# Changing a nanobody's interface with an ArsR/SmtB transcription factor

The target was an ArsR/SmtB family transcription factor from Haladaptatus, possibly a single domain of it, and the starting design was a 123-residue nanobody.

Target: MVQSESRRLDAVFSALSDRKRRRIIDHLSKETDGTATVSELAALSDDPTHSQVHLRHVHLPRLNETKLVEYDARSETVRYRGNQSLEKVISCCLDSDPAL

Starting design: QVQLVESGGGLAKPGGSLRLSCVATGTTVRYAFLGWYRQAPGKDRELVAEILDDGTTRYADSVKGRFTISRDDAKNAVYLQMSDLKSEDTAVYYCNILVKIGDYYPDDYELYWGQGTRVTVSS

Computed backbone of the complex, before any changes:
């Protein structure tokens, strides 16, 4: 039990260490239904074609591993889940980022 | 410096087959994510197929069952076998590679594209 919680926390810190993933979480948490497509997320970037590849292979899989989001690669849909026990850690990281 | 060179494009008839090749230099394809995208005139570049470092593959719905992506790490290459070609498959095909470039930063990946190979499917 302790090992799985520690591993989950490590995954959350790894995910939140990246500016682009913090922007994704911040964006999703502000959506009314907490969802977006890969295309919608990529469109927020200056280079959507480049961003789509990074979203599919780097950012969304890492966020999905944390359970902070659910990513369905088939439909290319992302849903924000958050984490109640880590809520303060998540909001602190988002609030502390001067770029957000 | 990383370069990707596509080959194998050309003219095909409906129902025909082509095999695209993409050879990388300046990096290894081992442990990389590899893909084929295509761009028809007037359209955005779209995913055709991708193969992950663990061998997992994914295909666009429009090509599933007709196209097969594969990798050859020894030859530093990725391939796209195209069968049962249709006129809507006409496009410039681009390979890409997403490569891990370091261990210190969360965004340790670089994306490289080839210059493309044209596929034309017509009677």
């Amino acid at each position: 039990m302790v090992q799985s919680e520690s591993r989950r926390l490590d995954a959350v810190f790894s995910a939140l260490s990246d500016r682009k993933r913090r922007r994704i979480i911040d964006h999703l948490s502000k959506e009314t239904d907490g969802t977006a497509t890969v295309s919608e997320l990529a469109a927020l970037s200056d280079d959507p074609t480049h961003s789509q590849v990074h979203l599919r292979h780097v950012h969304l899989p890492r966020l999905n591993e944390t359970k902070l989001v659910e990513y369905d690669a088939r439909s290319e849909t992302v849903r924000y889940r958050g984490n109640q026990s880590l809520e303060k850690v998540i909001s602190c990281c988002l609030d502390s980022d001067p770029a957000l | 410096q990383v370069q990707l060179v596509e080959s194998g494009g050309g003219l095909a008839k409906p129902g025909g087959s082509l095999r695209l090749s993409c050879v990388a230099t300046g990096t290894t394809v081992r442990y990389a994510f590899l893909g084929w995208y295509r761009q028809a005139p007037g359209k955005d570049r779209e995913l055709v197929a991708e193969i992950l470092d663990d061998g997992t593959t994914r295909y666009a719905d429009s090509v599933k069952g007709r196209f097969t992506i594969s990798r050859d790490d020894a030859k530093n290459a990725v391939y796209l076998q195209m069968s049962d070609l249709k006129s809507e498959d006409t496009a410039v095909y681009y390979c890409n590679i997403l490569v891990k470039i370091g261990d210190y930063y969360p965004d340790d990946y670089e994306l490289y594209w080839g210059q493309g190979t044209r596929v034309t499917v017509s009677s």

The nanobody sat against a helical stretch of the target, from Thr49 to Val58. Its framework residues Tyr37, Arg45 and Trp113 covered target Thr49, Val53 and Arg56, while Leu98, Tyr109 and Leu111 of the third binding loop, CDR3, covered target His50, His54, His57 and Val58. Phe33 in CDR1 and Glu50 in CDR2 also met target His57, and Arg58 in CDR2 reached target Ala73 and Glu76.

All structures and binding outcomes here were computed, not observed. Numbering is sequential along each chain, without an antibody scheme. Each step changed the template, the best design up to that point.

## Step 1: p.Phe33Tyr

Versus the template, p.Phe33Tyr was predicted to bind about equally well. Both rings packed against target His57, and the added hydroxyl found no steady partner. The template stood.

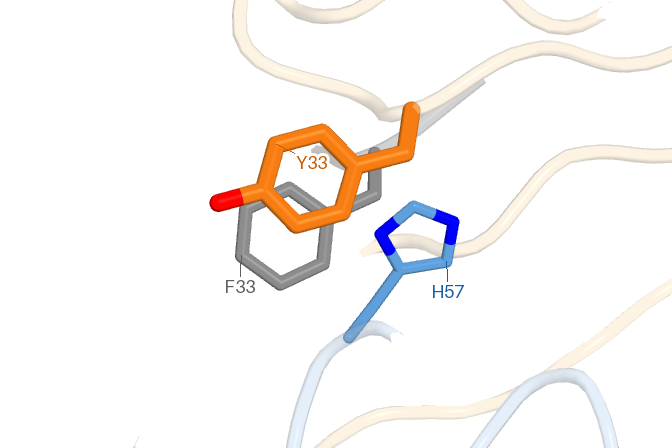
The p.Phe33Tyr change beside target His57, with old side chains gray, new ones orange and target residues blue. Only one of the repeated predictions is pictured each time, with dashes for its possible hydrogen bonds; a bond that most other predictions lack is treated as absent in the text.

## Step 2: p.Lys100Glu/p.Asp107Glu/p.Tyr109Val

These CDR3 changes were a predicted setback and were dropped. Lys100 had no steady partner, Asp107 lay near the similarly charged target Asp18, and Tyr109 rested on target Val58. Valine may have been too short to replace that ring, but the variant could not be placed reliably.

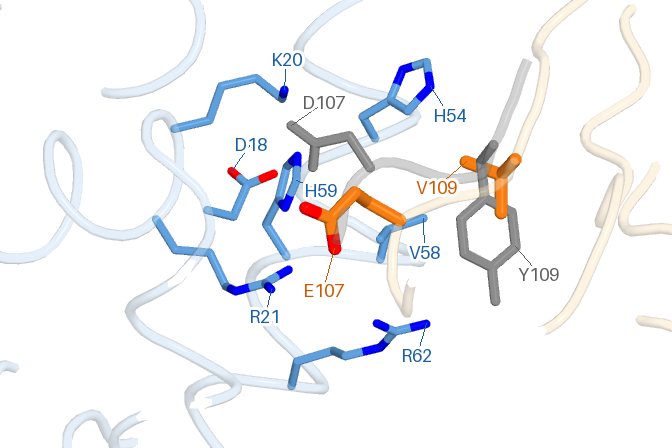
The p.Asp107Glu/p.Tyr109Val changes among target residues including Asp18, Arg21, Val58 and Arg62.

## Step 3: p.Thr28Ser/p.Tyr31Gly

With this pair, the template was expected to be roughly matched, so it stayed. Neither CDR1 position held a steady target contact before or after, which probably explains why even removing a ring mattered little.

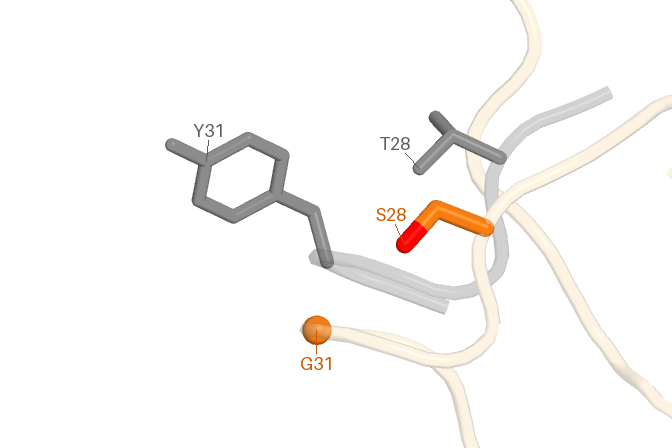
The p.Thr28Ser/p.Tyr31Gly changes, with no target residue close enough to draw.

## Step 4: p.Asn96Lys/p.Asp107Leu

This CDR3 variant was predicted to be a far weaker binder and was discarded. Asn96 had grazed target Val53, an unpromising neighbour for a long, charged lysine. Leucine removed the like charge near target Asp18, but without a dependable binding pose the two effects could not be separated.

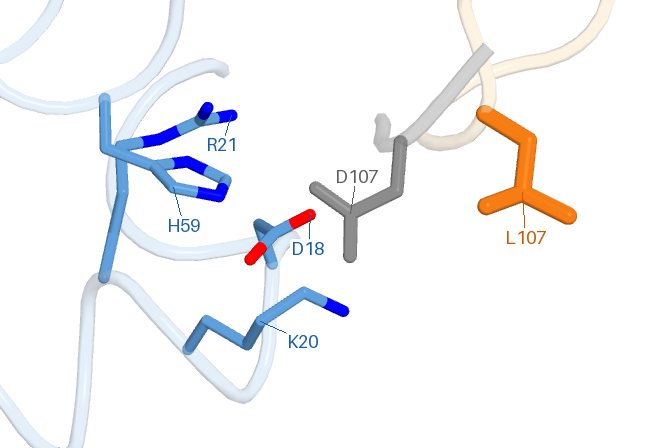
The p.Asp107Leu change, laid onto the earlier pose, near target Asp18, Lys20, Arg21 and His59.

## Step 5: p.Ile51Phe/p.Asp53Asn

This CDR2 pair was a predicted improvement and became the template. Neither original residue had a steady target contact. Now Phe51 brushed target His57, and Asn53 hydrogen-bonded to that histidine's side chain and backbone. An amide can donate hydrogen bonds that a carboxylate cannot, a plausible source of the gain, though neither change was tested alone.

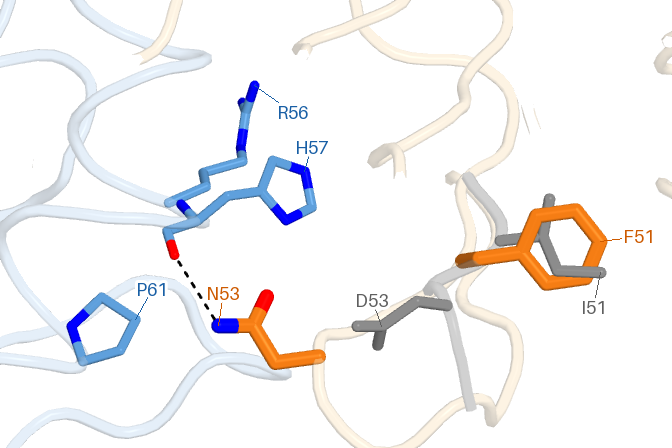
The p.Ile51Phe/p.Asp53Asn changes near target Arg56, His57 and Pro61, with the old binder laid onto the new pose.

## Step 6: p.Phe33Gln/p.Leu98Met

With these changes, the template was expected to remain much the better binder, and it was kept. Gln33 preserved packing on target His57 and added a hydrogen bond. However, Met98 touched only target Val53 and His54, whereas leucine had also reached His57, and binder Asn53 lost a hydrogen bond to that histidine. The new polar contact apparently could not repay the disturbed enclosure.

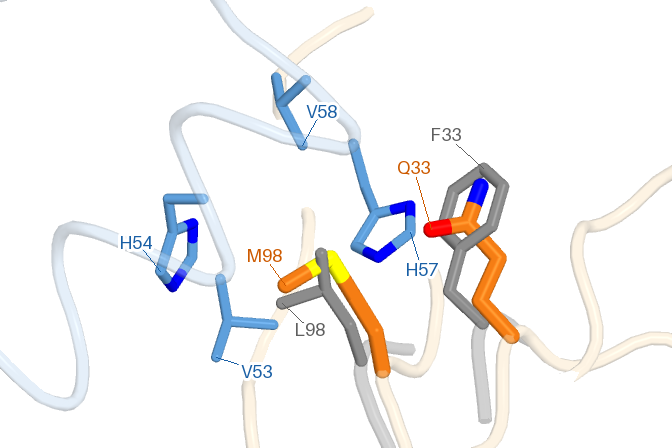
The p.Phe33Gln/p.Leu98Met changes beside target Val53, His54, His57 and Val58.

## Step 7: p.Thr56Ile

Versus the template, p.Thr56Ile was the weaker binder in prediction and was dropped. Thr56 in CDR2 had hydrogen-bonded to target Arg74; isoleucine, lacking a hydroxyl, made no steady contact. Binder Asn53 also lost its bonds to target His57, suggesting that threonine helped position the loop.

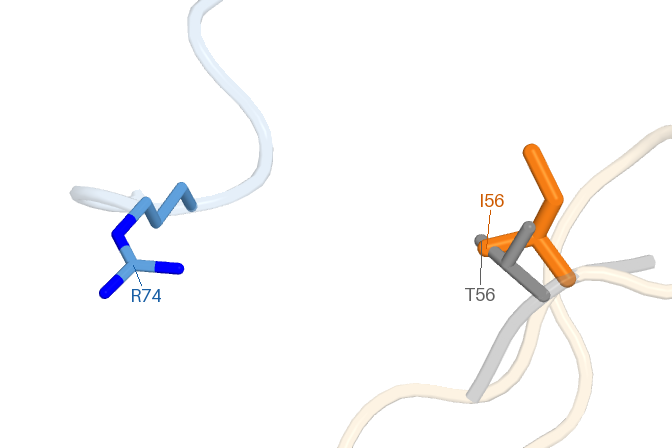
The p.Thr56Ile change beside target Arg74.

## Step 8: p.Phe33Leu/p.Leu98Glu

This pair was a large predicted setback and was not retained. Both original residues had packed on target His57. The changes removed a ring and put a charge where Leu98 met target Val53, probably at a cost in lost hydration, although no convincing complex emerged to show it.

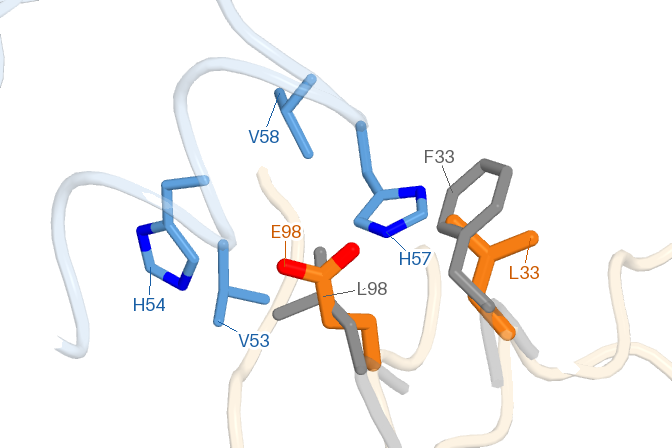
The p.Phe33Leu/p.Leu98Glu changes near target Val53, His54, His57 and Val58.

## Step 9: p.Leu52Asp/p.Thr57Leu

With this CDR2 pair, the template was expected to be outperformed, and the variant replaced it. Leu52's packing and Thr57's backbone hydrogen bond to target Arg74 both disappeared. Asp52 only skimmed target His57 and Ala73, and Leu57 had no steady partner. Binder Glu50 and Arg58 gained packing on target Arg56, but the contacts did not clearly explain the gain.

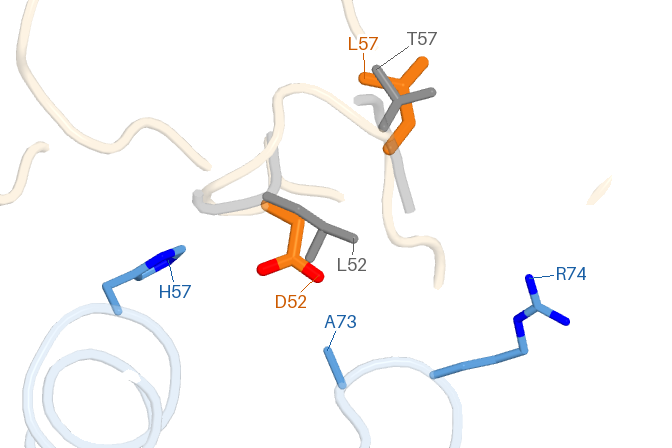
The p.Leu52Asp/p.Thr57Leu changes near target His57, Ala73 and Arg74.

## Step 10: p.Pro106Glu/p.Tyr109Phe/p.Leu111Ile

This CDR3 variant was modelled as a far weaker binder and was set aside. Pro106 had grazed target Arg62, Tyr109 had covered target Val58, and Leu111 had packed on target His50 and Val53. Losing proline's rigidity or moving leucine's branch could have upset the fit, but the new pose was too uncertain to tell.

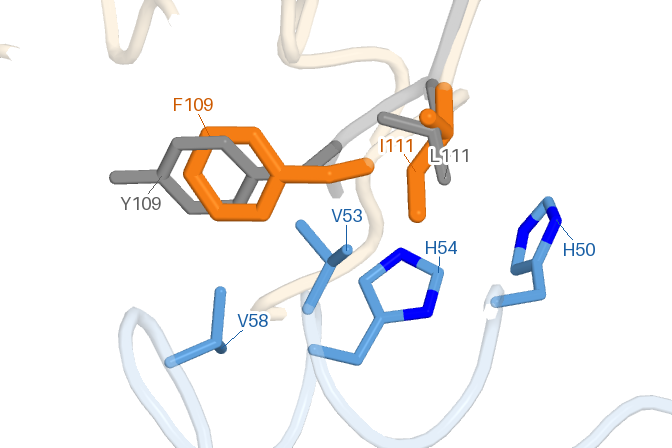
The p.Tyr109Phe/p.Leu111Ile changes near target His50, Val53, His54 and Val58.

## Step 11: p.Tyr109Trp

The p.Tyr109Trp change was predicted to make little difference and was not adopted. Tryptophan kept the packing on target Val58 and added a backbone hydrogen bond to target His54. The site seemed to accommodate a larger ring without rewarding it.

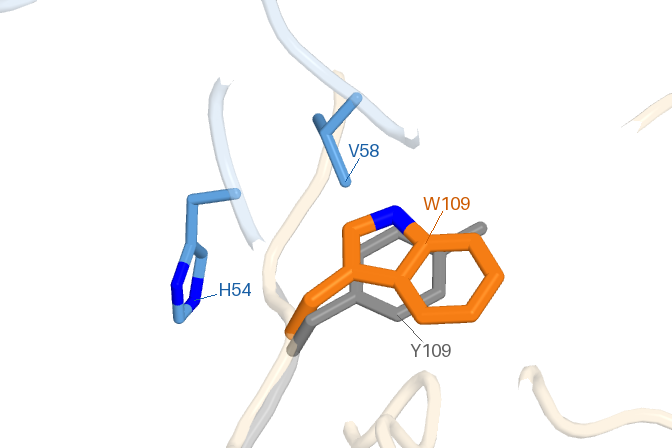
The p.Tyr109Trp change beside target His54 and Val58.

## Step 12: p.Asn53Phe/p.Arg58Ser

With these CDR2 changes, the template was expected to stay far ahead, and it was retained. Phenylalanine could not reproduce Asn53's hydrogen bonds to target His57, nor serine Arg58's salt bridge with target Glu76. Either loss might have mattered; the variant had no trustworthy pose.

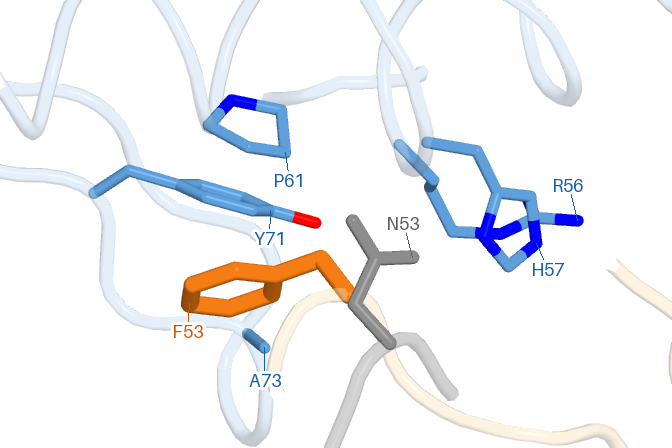
The p.Asn53Phe change among target Arg56, His57, Pro61, Tyr71 and Ala73.

## Step 13: p.Phe33Tyr/p.Leu111Tyr

Versus the template, this variant was predicted to bind far more weakly and was dropped. Its placement was unreliable. Tyr33 had been tolerated against target His57 on an earlier template, so suspicion fell on Tyr111, perhaps too bulky for leucine's place against target His50 and Val53.

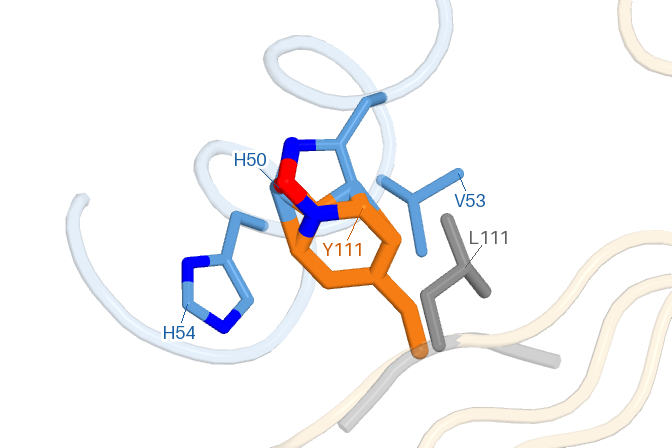
The p.Leu111Tyr change near target His50, Val53 and His54.

## Step 14: p.Glu50Asn

The p.Glu50Asn change was a predicted improvement and was carried forward. Glu50 in CDR2 had formed a salt bridge with target Arg56 and a hydrogen bond to target His57; asparagine only brushed them. Binder Leu47 replaced Arg58 in packing on target Arg56, Tyr37 traded packing on target Thr49 for Gln52, and Arg45 gained a backbone hydrogen bond to that glutamine. The shorter, neutral residue may have let the framework settle, outweighing the lost salt bridge.

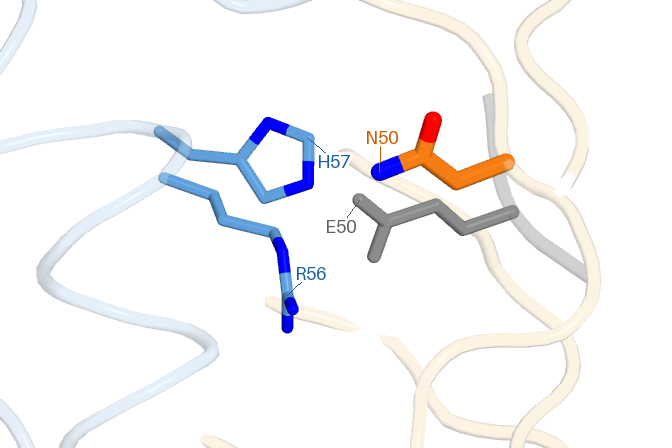
The p.Glu50Asn change beside target Arg56 and His57.

## Step 15: p.Leu98Ile/p.Leu111Met

With this CDR3 pair, the template was expected to remain by far the stronger binder, so it stayed. The leucines had together covered target His50, Val53, His54 and His57. Their replacements were similarly hydrophobic yet yielded no reliable pose, suggesting that shape mattered at one or both positions.

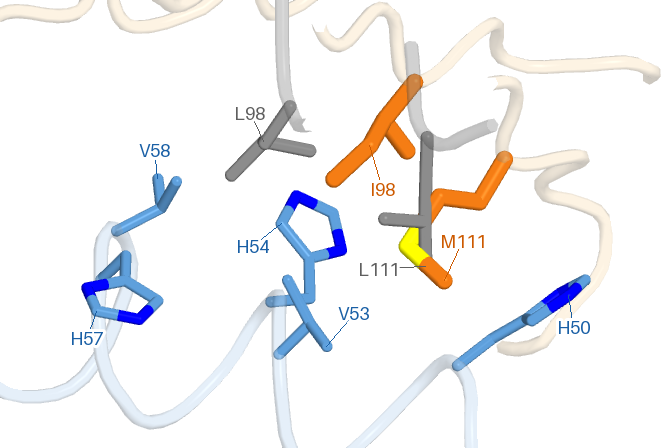
The p.Leu98Ile/p.Leu111Met changes near target His50, Val53, His54, His57 and Val58.

## Step 16: p.Phe33Ser/p.Leu98Pro/p.Asp107Asn

This variant was computed to bind far more weakly and was discarded. Its pose differed: Ser33 left target His57 and merely grazed target Val58, while Pro98 and Asn107 had no steady partners. Gone were Leu98's helix packing and the salt bridges Asp107 had made with target Arg21 and Arg62. Removing several anchors together probably displaced the nanobody.

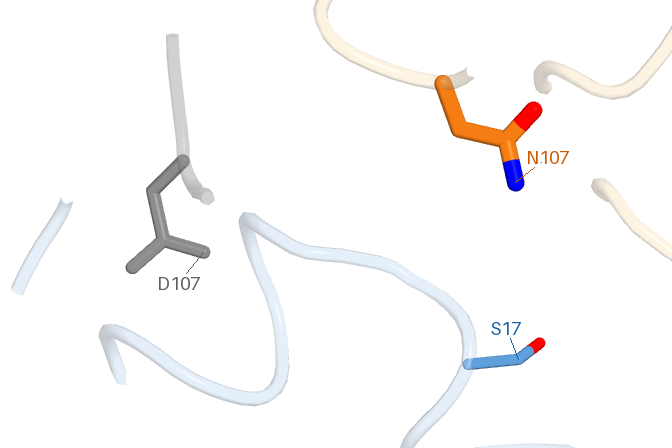
The p.Asp107Asn change near target Ser17, with the old binder laid onto the new pose.

## Step 17: p.Thr28Ser/p.Asp52Leu/p.Arg58His

These changes were a predicted improvement and were kept. Position 28 remained out of contact. Where Asp52 had skimmed target Ala73, the restored leucine packed on both Ala73 and Arg74. Arg58 had packed on target Ala73; His58 lay against target Arg74, to which binder Thr56 and the Leu57 backbone now hydrogen-bonded. A less positive CDR2 residue at 58 may have suited that arginine, but no change was isolated. Position 52 had now changed in both directions within improved variants, so its own preference remained unclear.

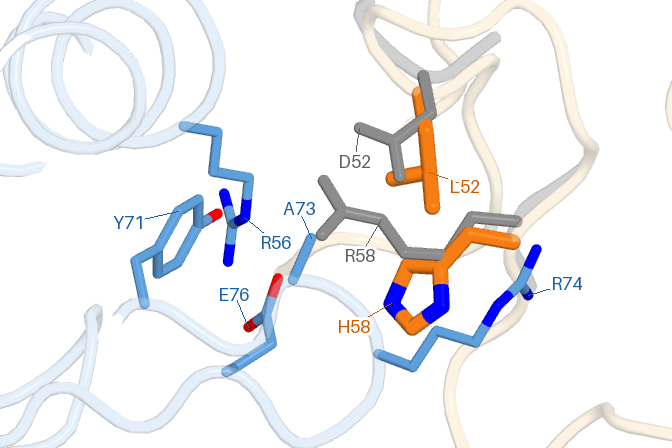
The p.Asp52Leu/p.Arg58His changes among target Arg56, Tyr71, Ala73, Arg74 and Glu76.

## The final design

The best design carried p.Thr28Ser/p.Glu50Asn/p.Ile51Phe/p.Asp53Asn/p.Thr57Leu/p.Arg58His. It had a confidently modelled interface and was predicted to bind far better than the starting nanobody.

Final design: QVQLVESGGGLAKPGGSLRLSCVATGTSVRYAFLGWYRQAPGKDRELVANFLNDGTLHYADSVKGRFTISRDDAKNAVYLQMSDLKSEDTAVYYCNILVKIGDYYPDDYELYWGQGTRVTVSS

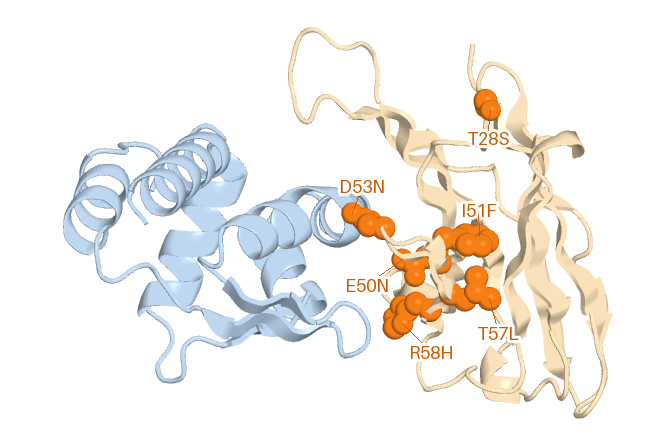
The final complex, with the target pale blue, the binder pale orange and side chains differing from the start as orange spheres.

## What this target wants from a binder

The predictions favored a close-fitting cover over the target helix, supplied by binder Tyr37, Arg45, Leu47, Leu98, Leu111 and Trp113. Every variant replacing Leu98 or Leu111 fared far worse, although each carried other changes. Aromatic residues suited binder position 33 against target His57 and position 109 against target Val58, and Asp107 paired with target Arg21 and Arg62.

The predicted gains all involved CDR2. They favored neutral asparagine over glutamate at binder position 50, Asn53 bonding to target His57, and Thr56's hydroxyl facing target Arg74, with Leu52 and His58 packing alongside. The predictions argued against reshaping the CDR3 leucines, making position 56 hydrophobic, or assuming that every salt bridge or extra hydrogen bond would strengthen binding.